# Nanobody design against a VapC family toxin

The target was a type II toxin-antitoxin system VapC family toxin from unclassified Lacihabitans, possibly one domain of the protein.

Target sequence: MTYLIDTHALIWFFNDPLRLSEVAYNLIENRNTPCSISKTSLFEIAIKSNIGKLNFNLSIEKIENTLIILGINVLQLESKYLDYLIKLPQFSDHKDPFDRLIISTAAVDNLKIITKDEKFNLYQNIVETVW

Starting nanobody (the binder), numbered sequentially along the chain: QVQLQESGGGLVQAGGSLRLSCAASGYTYVPNIMGWYRQAPGKEREFVAAIRVYGSTDYADSVKGRFTISRDNAKNTVYLQMNSLKPEDTAVYYCAAFSVALGGRLYWGQGTQVTVSS

Backbone model:
């Protein structure tokens, strides 16, 4: 089973690991767990840092280097993910473009999403989640 | 700047007990793993015990049942309760911390001497 870490779980793993569930934390921390993040999450971190909503002590480059040390793969933004996003069902109560691209990425690559966000359950027939 | 400060070392008779403490200072992050290593004169540094942020522990076989590691995440402090001490436990004990927030690097304390007399 291969996992995709959502943006908030990634931020918490770095800055505040006690906000992760024990299950989520153990999946991410174990080097034998095949985990990925999307480059989209790094983009979101950069935007939130720029507008003052996030104070991350590491540069994006240092975050990526740390992910390499941890054995966590960084998925690039690929056309296949965007093509899936075009077809992803719309819900009036979930419009976040970063989350929807993460869901599309997981659907295309058959990944299980590590997320606390219960709004991902709207997509339960498309992706599985764990927390 | 991140610093690890050990305390609680000293001289003790065989069969006695000591409690080591190590506080992480200079940052507000919770270390993902904290632990203890030891080094006797002329020997390589060896693993003693580690504890993860959610409390799971690992011990070297030579200390199982005698040593107990615990942590206080609010204070970023790790403890090593050492019971039934033997002369072969004599070493410099080093605190270690692994923090993803600091780039996924292992940080070391200066060490504290534990001497167990027969």
């Amino acid at each position: 089973m291969t996992y995709l870490i959502d943006t908030h779980a990634l931020i918490w793993f770095f800055n505040d690991p006690l906000r992760l569930s024990e299950v989520a934390y153990n999946l991410i921390e174990n080097r034998n767990t095949p985990c990925s993040i999307s480059k989209t999450s790094l983009f979101e971190i950069a935007i939130k840092s720029n507008i003052g909503k996030l104070n991350f002590n590491l540069s994006i480059e240092k975050i990526e280097n740390t992910l390499i040390i941890l054995g966590i793969n960084v998925l690039q933004l690929e056309s296949k993910y965007l093509d899936y996003l075009i077809k992803l069902p719309q819900f009036s109560d979930h419009k976040d473009p970063f989350d929807r691209l993460i869901i599309s990425t997981a659907a295309v690559d058959n990944l299980k999403i590590i997320t606390k966000d219960e709004k991902f359950n709207l997509y339960q027939n498309i992706v599985e989640t764990v927390w | 700047q991140v610093q690890l400060q050990e305390s609680g070392g000293g001289l003790v008779q065989a069969g006695g007990s000591l409690r080591l403490s190590c506080a992480a200072s200079g940052y507000t992050y919770v270390p993902n793993i904290m632990g203890w290593y030891r080094q006797a004169p002329g020997k390589e540094r060896e693993f003693v015990a580690a504890i993860r942020v959610y409390g799971s522990t690992d011990y070297a076989d030579s200390v199982k049942g005698r040593f107990t590691i615990s942590r206080d995440n609010a204070k970023n402090t790790v403890y090593l309760q050492m019971n039934s001490l033997k002369p072969e436990d004599t070493a410099v004990y080093y605190c270690a911390a692994f923090s993803v927030a600091l780039g996924g690097r292992l940080y070391w304390g200066q060490g504290t001497q534990v001497t167990v007399s027969s």

All structures and effects on binding described here were computed, and none was measured.

## 1. R52K

The binder's R52, in CDR2, packed against the target's E29 and formed a salt bridge with it. With lysine in its place, predicted binding was weaker, and the starting design remained the baseline, the best design so far.

K52 kept both interactions, and the binder's Y54 gained contact with target L18. However, the binder's R105 now lay near the target's K62, and repulsion between these positive charges may have contributed to the drop.

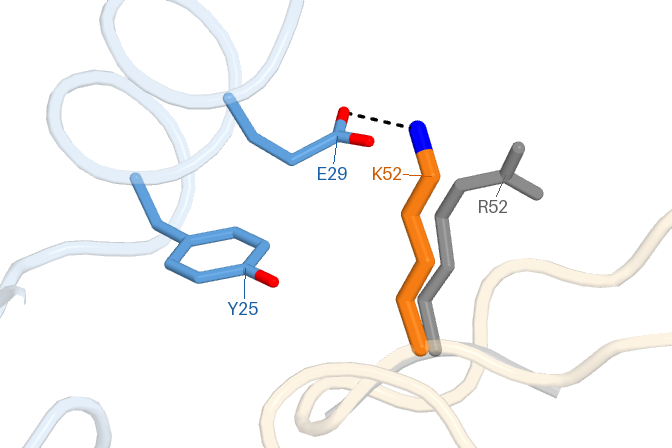
R52K near target Y25 and E29, with the old side chain in gray, the new one in orange and target residues in blue. The close-ups each come from a single predicted structure, whose polar contacts are dashed; the text follows the consensus of the predictions, so the two can differ.

## 2. V100T and G103F

Both swaps were in CDR3, where V100 rested against target F13, F14 and L70 and the backbone of G103 hydrogen-bonded to target T66. The variant ranked far lower and was dropped.

It could not be placed reliably on the target. Threonine brings a hydroxyl into a hydrophobic patch, and phenylalanine adds bulk where there was no side chain. Either could have been responsible.

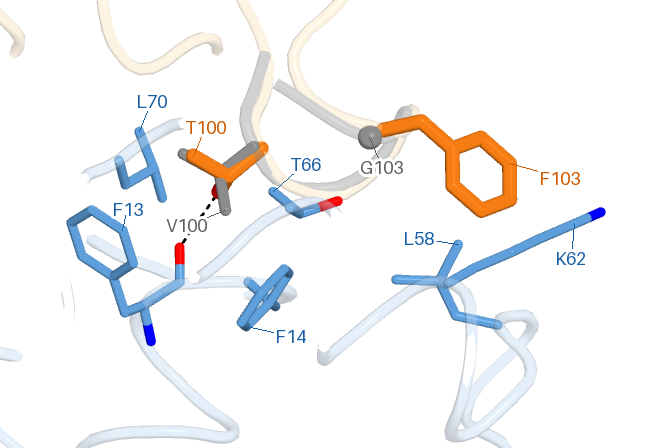
V100T and G103F with target F13, F14, L58, K62, T66 and L70.

## 3. V30Y and R52Y

Tyrosine replaced both V30 in CDR1, which lay against target P17, and R52, the partner of target E29. The calculation strongly disfavored the pair, leaving the baseline unchanged.

No dependable binding pose emerged. The rings may have been hard to accommodate, and tyrosine cannot form a salt bridge, but the two swaps' effects could not be separated.

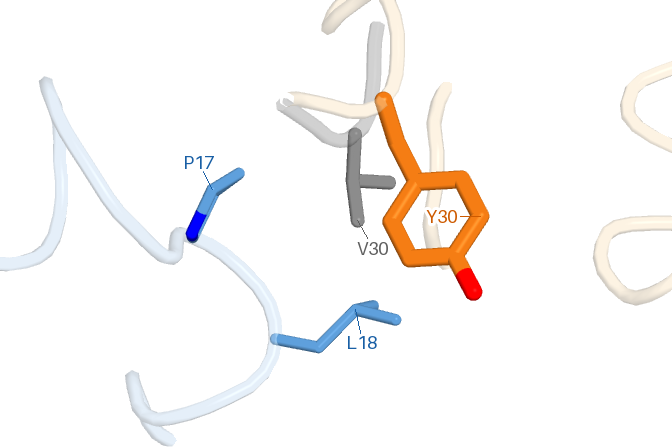
V30Y beside target P17 and L18.

## 4. V53P

V53, in the binder's CDR2, sat against target L18 and Y25. The proline variant was a much poorer predicted binder and was set aside.

Its position on the target was uncertain. Although proline is fairly nonpolar, it restricts the backbone and lacks an amide hydrogen, so it may have distorted the loop.

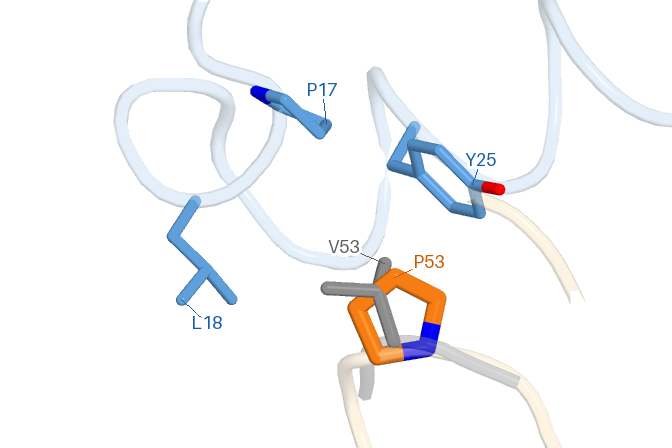
V53P with target P17, L18 and Y25.

## 5. R52N

This swap exchanged the binder's R52, salt-bridged to target E29, for the shorter, neutral asparagine. The variant ranked higher and became the baseline.

N52 packed against target Y25 and E29 and hydrogen-bonded to N26 and E29. In CDR1, N32 gained a backbone hydrogen bond to target Y25 and I33 reached E29, while Y29 lost its packing against target N57. A compact amide probably let the binder settle closer to this helix, outweighing the lost salt bridge.

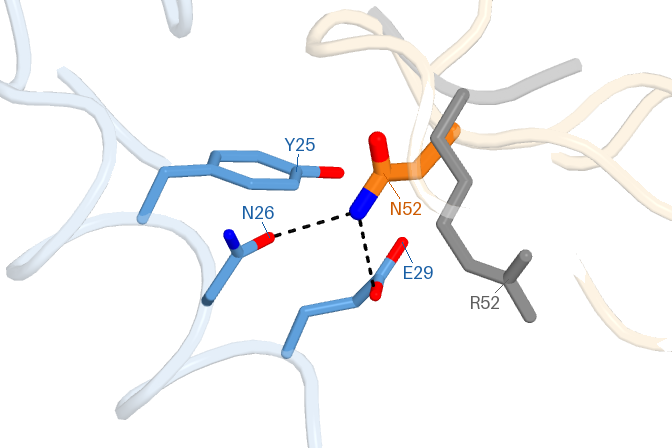
R52N with target Y25, N26 and E29.

## 6. I33K

The binder's I33, in CDR1, leaned on target E29. Changing it to lysine left predicted binding about the same, and the baseline kept isoleucine.

K33 formed a salt bridge with E29. The charge pair may only have repaid the lost packing and the cost of pulling charged groups away from water.

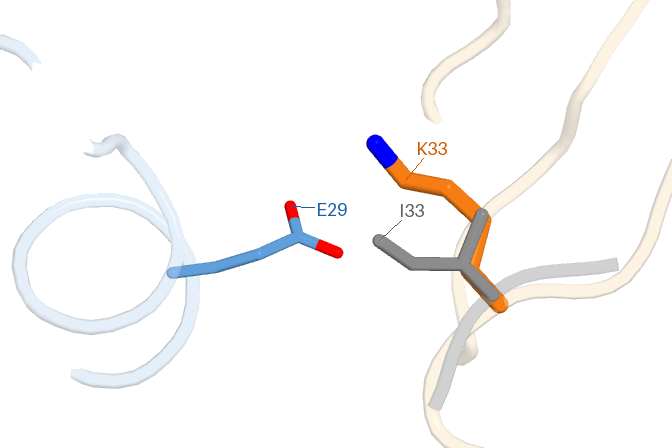
I33K beside target E29.

## 7. G103D

G103 in CDR3, whose backbone hydrogen-bonded to target T66, was changed to aspartate. Predicted binding was much weaker, so glycine stayed.

D103 only grazed target L58, K62 and T66, without the hydrogen bond or a salt bridge to the lysine. The loop may need glycine's small size or flexibility here, and the new charge had no firm partner.

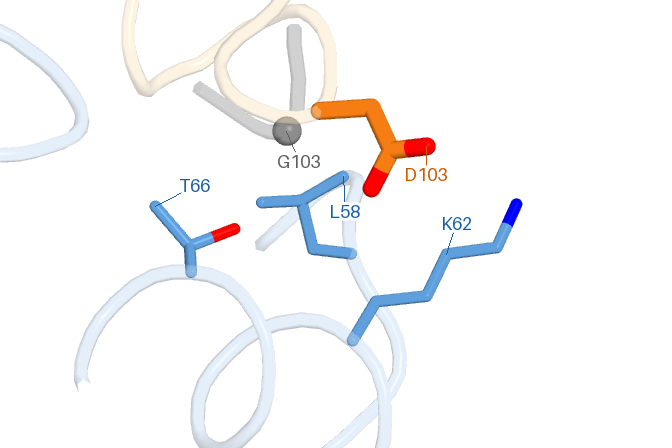
G103D with target L58, K62 and T66.

## 8. F98L

The ring of the binder's F98, in CDR3, touched target L70. The leucine variant ranked about level with the baseline and was not carried forward.

L98 made no consistent contact with the target. Since losing the contact cost so little, it was probably a minor part of the interface.

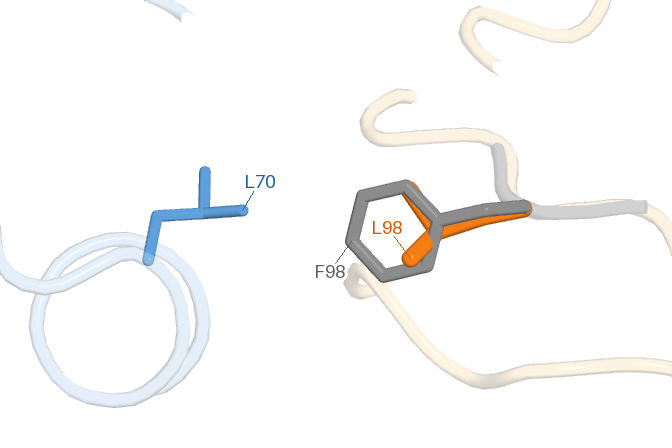
F98L beside target L70.

## 9. S56A

S56 in CDR2, which only brushed target N26, became alanine. The calculation had no clear preference, and serine was retained.

A56 had no lasting contact with the target, suggesting that this position lay at the rim and its hydroxyl contributed little.

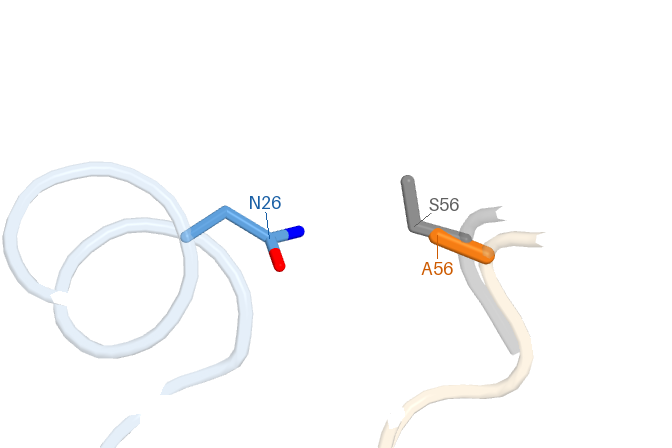
S56A near target N26.

## 10. Y29F and N52R

The binder's Y29, in CDR1, packed against target N15, while N52 contacted target Y25, N26 and E29. With phenylalanine at 29 and arginine back at 52, the variant was a poorer predicted binder and was dropped.

F29 still touched N15. R52 regained its salt bridge with E29 but lacked asparagine's contacts with Y25 and N26. The binder also lost N32's backbone hydrogen bond to Y25 and I33's packing on E29. This largely reversed variant 5, making arginine the likelier cause, though Y29F was not tested alone.

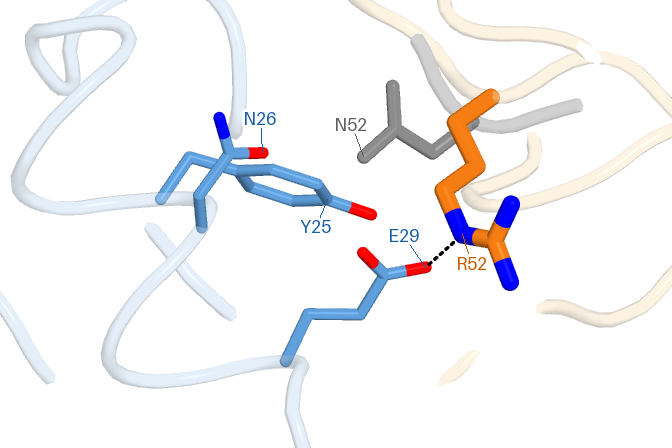
N52R with target Y25, N26 and E29.

## 11. Y54A

Y54 in CDR2 lay across target L18, S21, E22 and Y25 and hydrogen-bonded to the backbone of L18 and L20. Cutting it back to alanine was heavily disfavored by the calculation, and the baseline stood.

A54 reached only E22 and Y25, although the binder's Y29 regained contact with target N57. Ring and hydroxyl had gone together, so the drop could have reflected lost packing, lost hydrogen bonds or both.

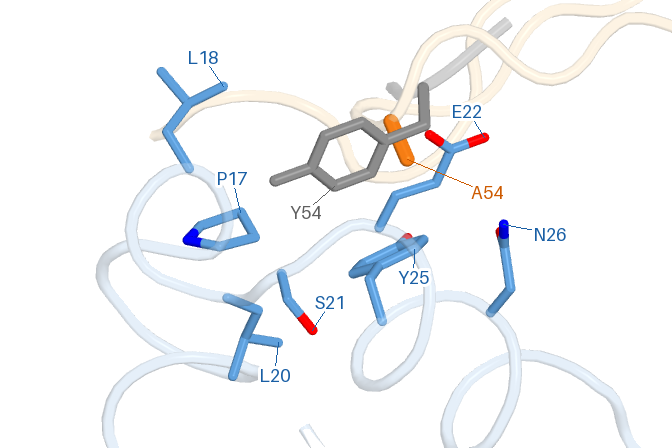
Y54A with target P17, L18, L20, S21, E22, Y25 and N26.

## 12. Y54F

The same tyrosine, with its packing and its hydrogen bonds to the target backbone, was next changed to phenylalanine. This variant was a better predicted binder and became the baseline, carrying R52N and Y54F.

F54 still covered target L18, S21, E22 and Y25, and the binder's Y29 again reached target N57. Taken with the alanine result, this suggested that the ring was what mattered. The hydroxyl's bonds may not have repaid the cost of removing it from water.

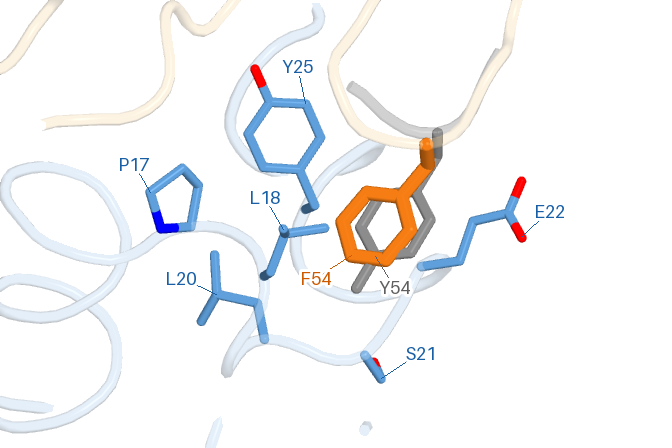
Y54F with target P17, L18, L20, S21, E22 and Y25.

## 13. V53S

In this baseline, the binder's V53 nestled against target P17, L18 and Y25. With serine there, the design ranked far lower, so valine was kept.

The calculation found no convincing pose. Serine is small and polar, a poor match for these largely nonpolar neighbors. Together with V53P, this suggested a need for hydrophobic bulk on an ordinary backbone.

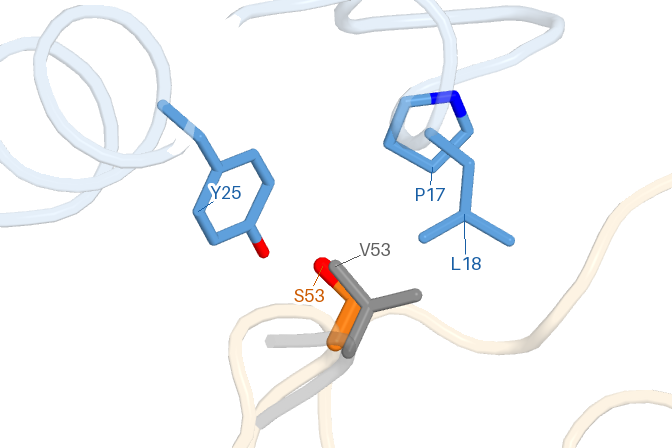
V53S laid onto the earlier design's pose, with target P17, L18 and Y25.

## 14. Y29Q and G104D

The binder's Y29 rested on target N15 and N57, and G104 in CDR3 made only glancing contact with target T66 and I69. With glutamine and aspartate in their places, predicted binding was far weaker, and neither swap was kept.

Q29 held on to N15 alone. D104 formed a salt bridge with target K62 and packed against I69, while the binder's G103 lost its hydrogen bond to T66. The new charge pair may have pulled CDR3 out of position, but neither swap could be blamed individually.

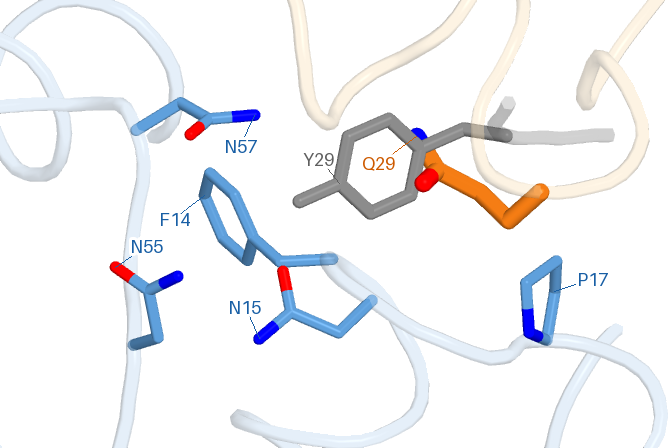
Y29Q with target F14, N15, P17, N55 and N57.

## 15. V100R and G103H

In CDR3, arginine replaced V100, which contacted target F13, F14 and L70, and histidine replaced G103, which hydrogen-bonded to target T66. The result was a far poorer predicted binder, and the baseline held.

No reliable complex was predicted. A long, charged side chain plausibly clashed with the hydrophobic patch. However, every variant that altered G103 had fared badly, so the histidine alone might have been enough.

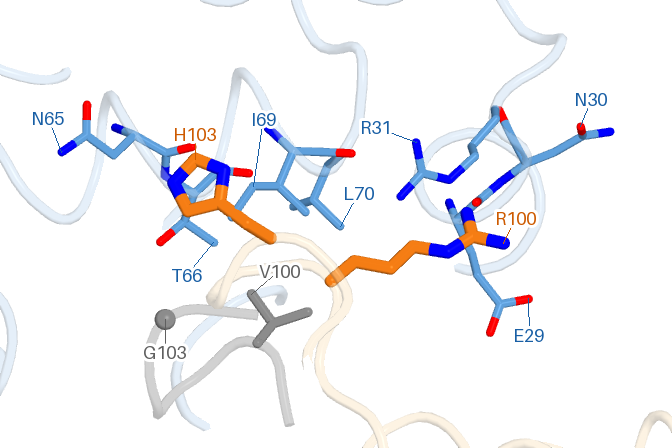
V100R and G103H laid onto the earlier design's pose, with target E29, N30, R31, N65, T66, I69 and L70.

## 16. Y29V and G104A

Valine replaced the binder's Y29, which touched target N15 and N57, and alanine replaced G104, which skimmed target T66 and I69. The calculation favored this variant, and it became the baseline.

V29 packed against target N15 and P17, the binder's V30 regained contact with P17, and A104 met target I69 and L70. Small nonpolar groups seemed to suit both sites, though the credit could not be divided. G103 lost its hydrogen bond to T66 here too, so that loss alone probably did not explain variants 7 and 14.

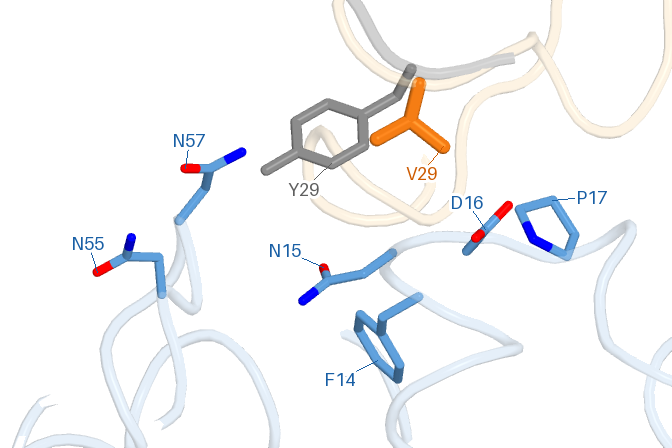
Y29V with target F14, N15, D16, P17, N55 and N57.

## 17. N32R

N32, in the binder's CDR1, hydrogen-bonded to target Y25. The arginine variant ranked much lower and was discarded.

It had no well-defined position on the target, so there were no contacts to explain the result. Arginine may have been too long for a space that suited asparagine.

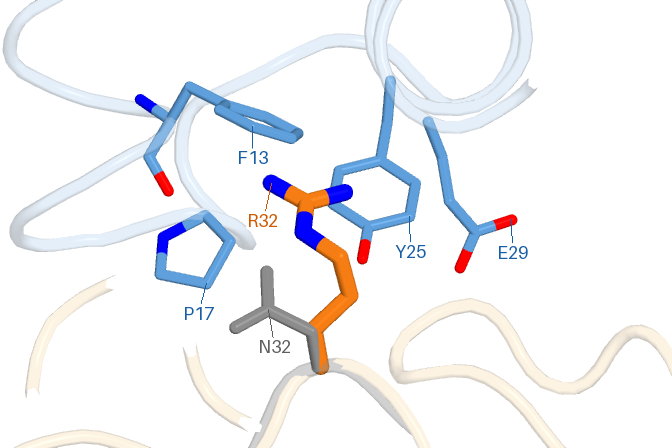
N32R laid onto the earlier design's pose, with target F13, P17, Y25 and E29.

## The final design

The best design was variant 16, carrying Y29V, R52N, Y54F and G104A. It was a far better predicted binder than the start, and its interface was modelled with confidence.

Final sequence: QVQLQESGGGLVQAGGSLRLSCAASGYTVVPNIMGWYRQAPGKEREFVAAINVFGSTDYADSVKGRFTISRDNAKNTVYLQMNSLKPEDTAVYYCAAFSVALGARLYWGQGTQVTVSS

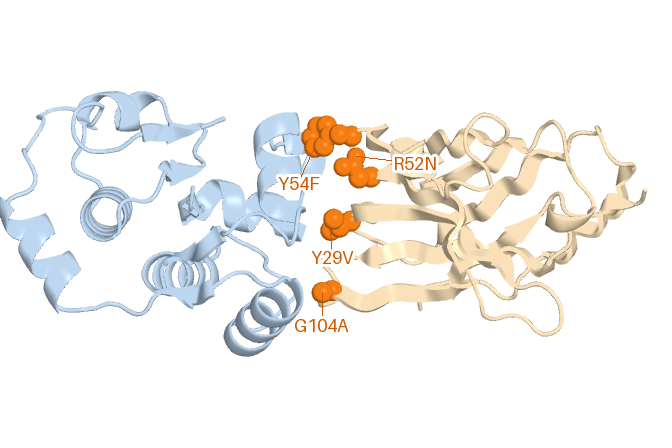
The final complex, with the target in pale blue, the binder in pale orange and the side chains that differ from the start as orange spheres.

## What the target wants from a binder

Around target P17, L18, E22 and Y25, the predictions favored nonpolar packing, with valine at binder position 53 and an aromatic ring at 54, preferably phenylalanine. The binder's V29 and V30 covered P17, and framework N73 touched L18. Along target Y25, N26 and E29, they favored short, neutral hydrogen-bonding side chains, with asparagine at binder positions 32 and 52.

On the hydrophobic patch of target F13, F14, I69 and L70, the favored design placed the binder's V100 and A104, with glycine kept at 103. The evidence for the side chains at 29, 30, 100 and 104 came only from paired swaps. Binder positions 33, 56 and 98 each tolerated the one alternative tried.

The predictions argued against proline or serine at binder position 53, removing the ring at 54, long basic residues at 32 or 52, and aspartate at 103. No variant that added a salt bridge ranked higher, so close fit appeared to matter more on this surface than pairing charges.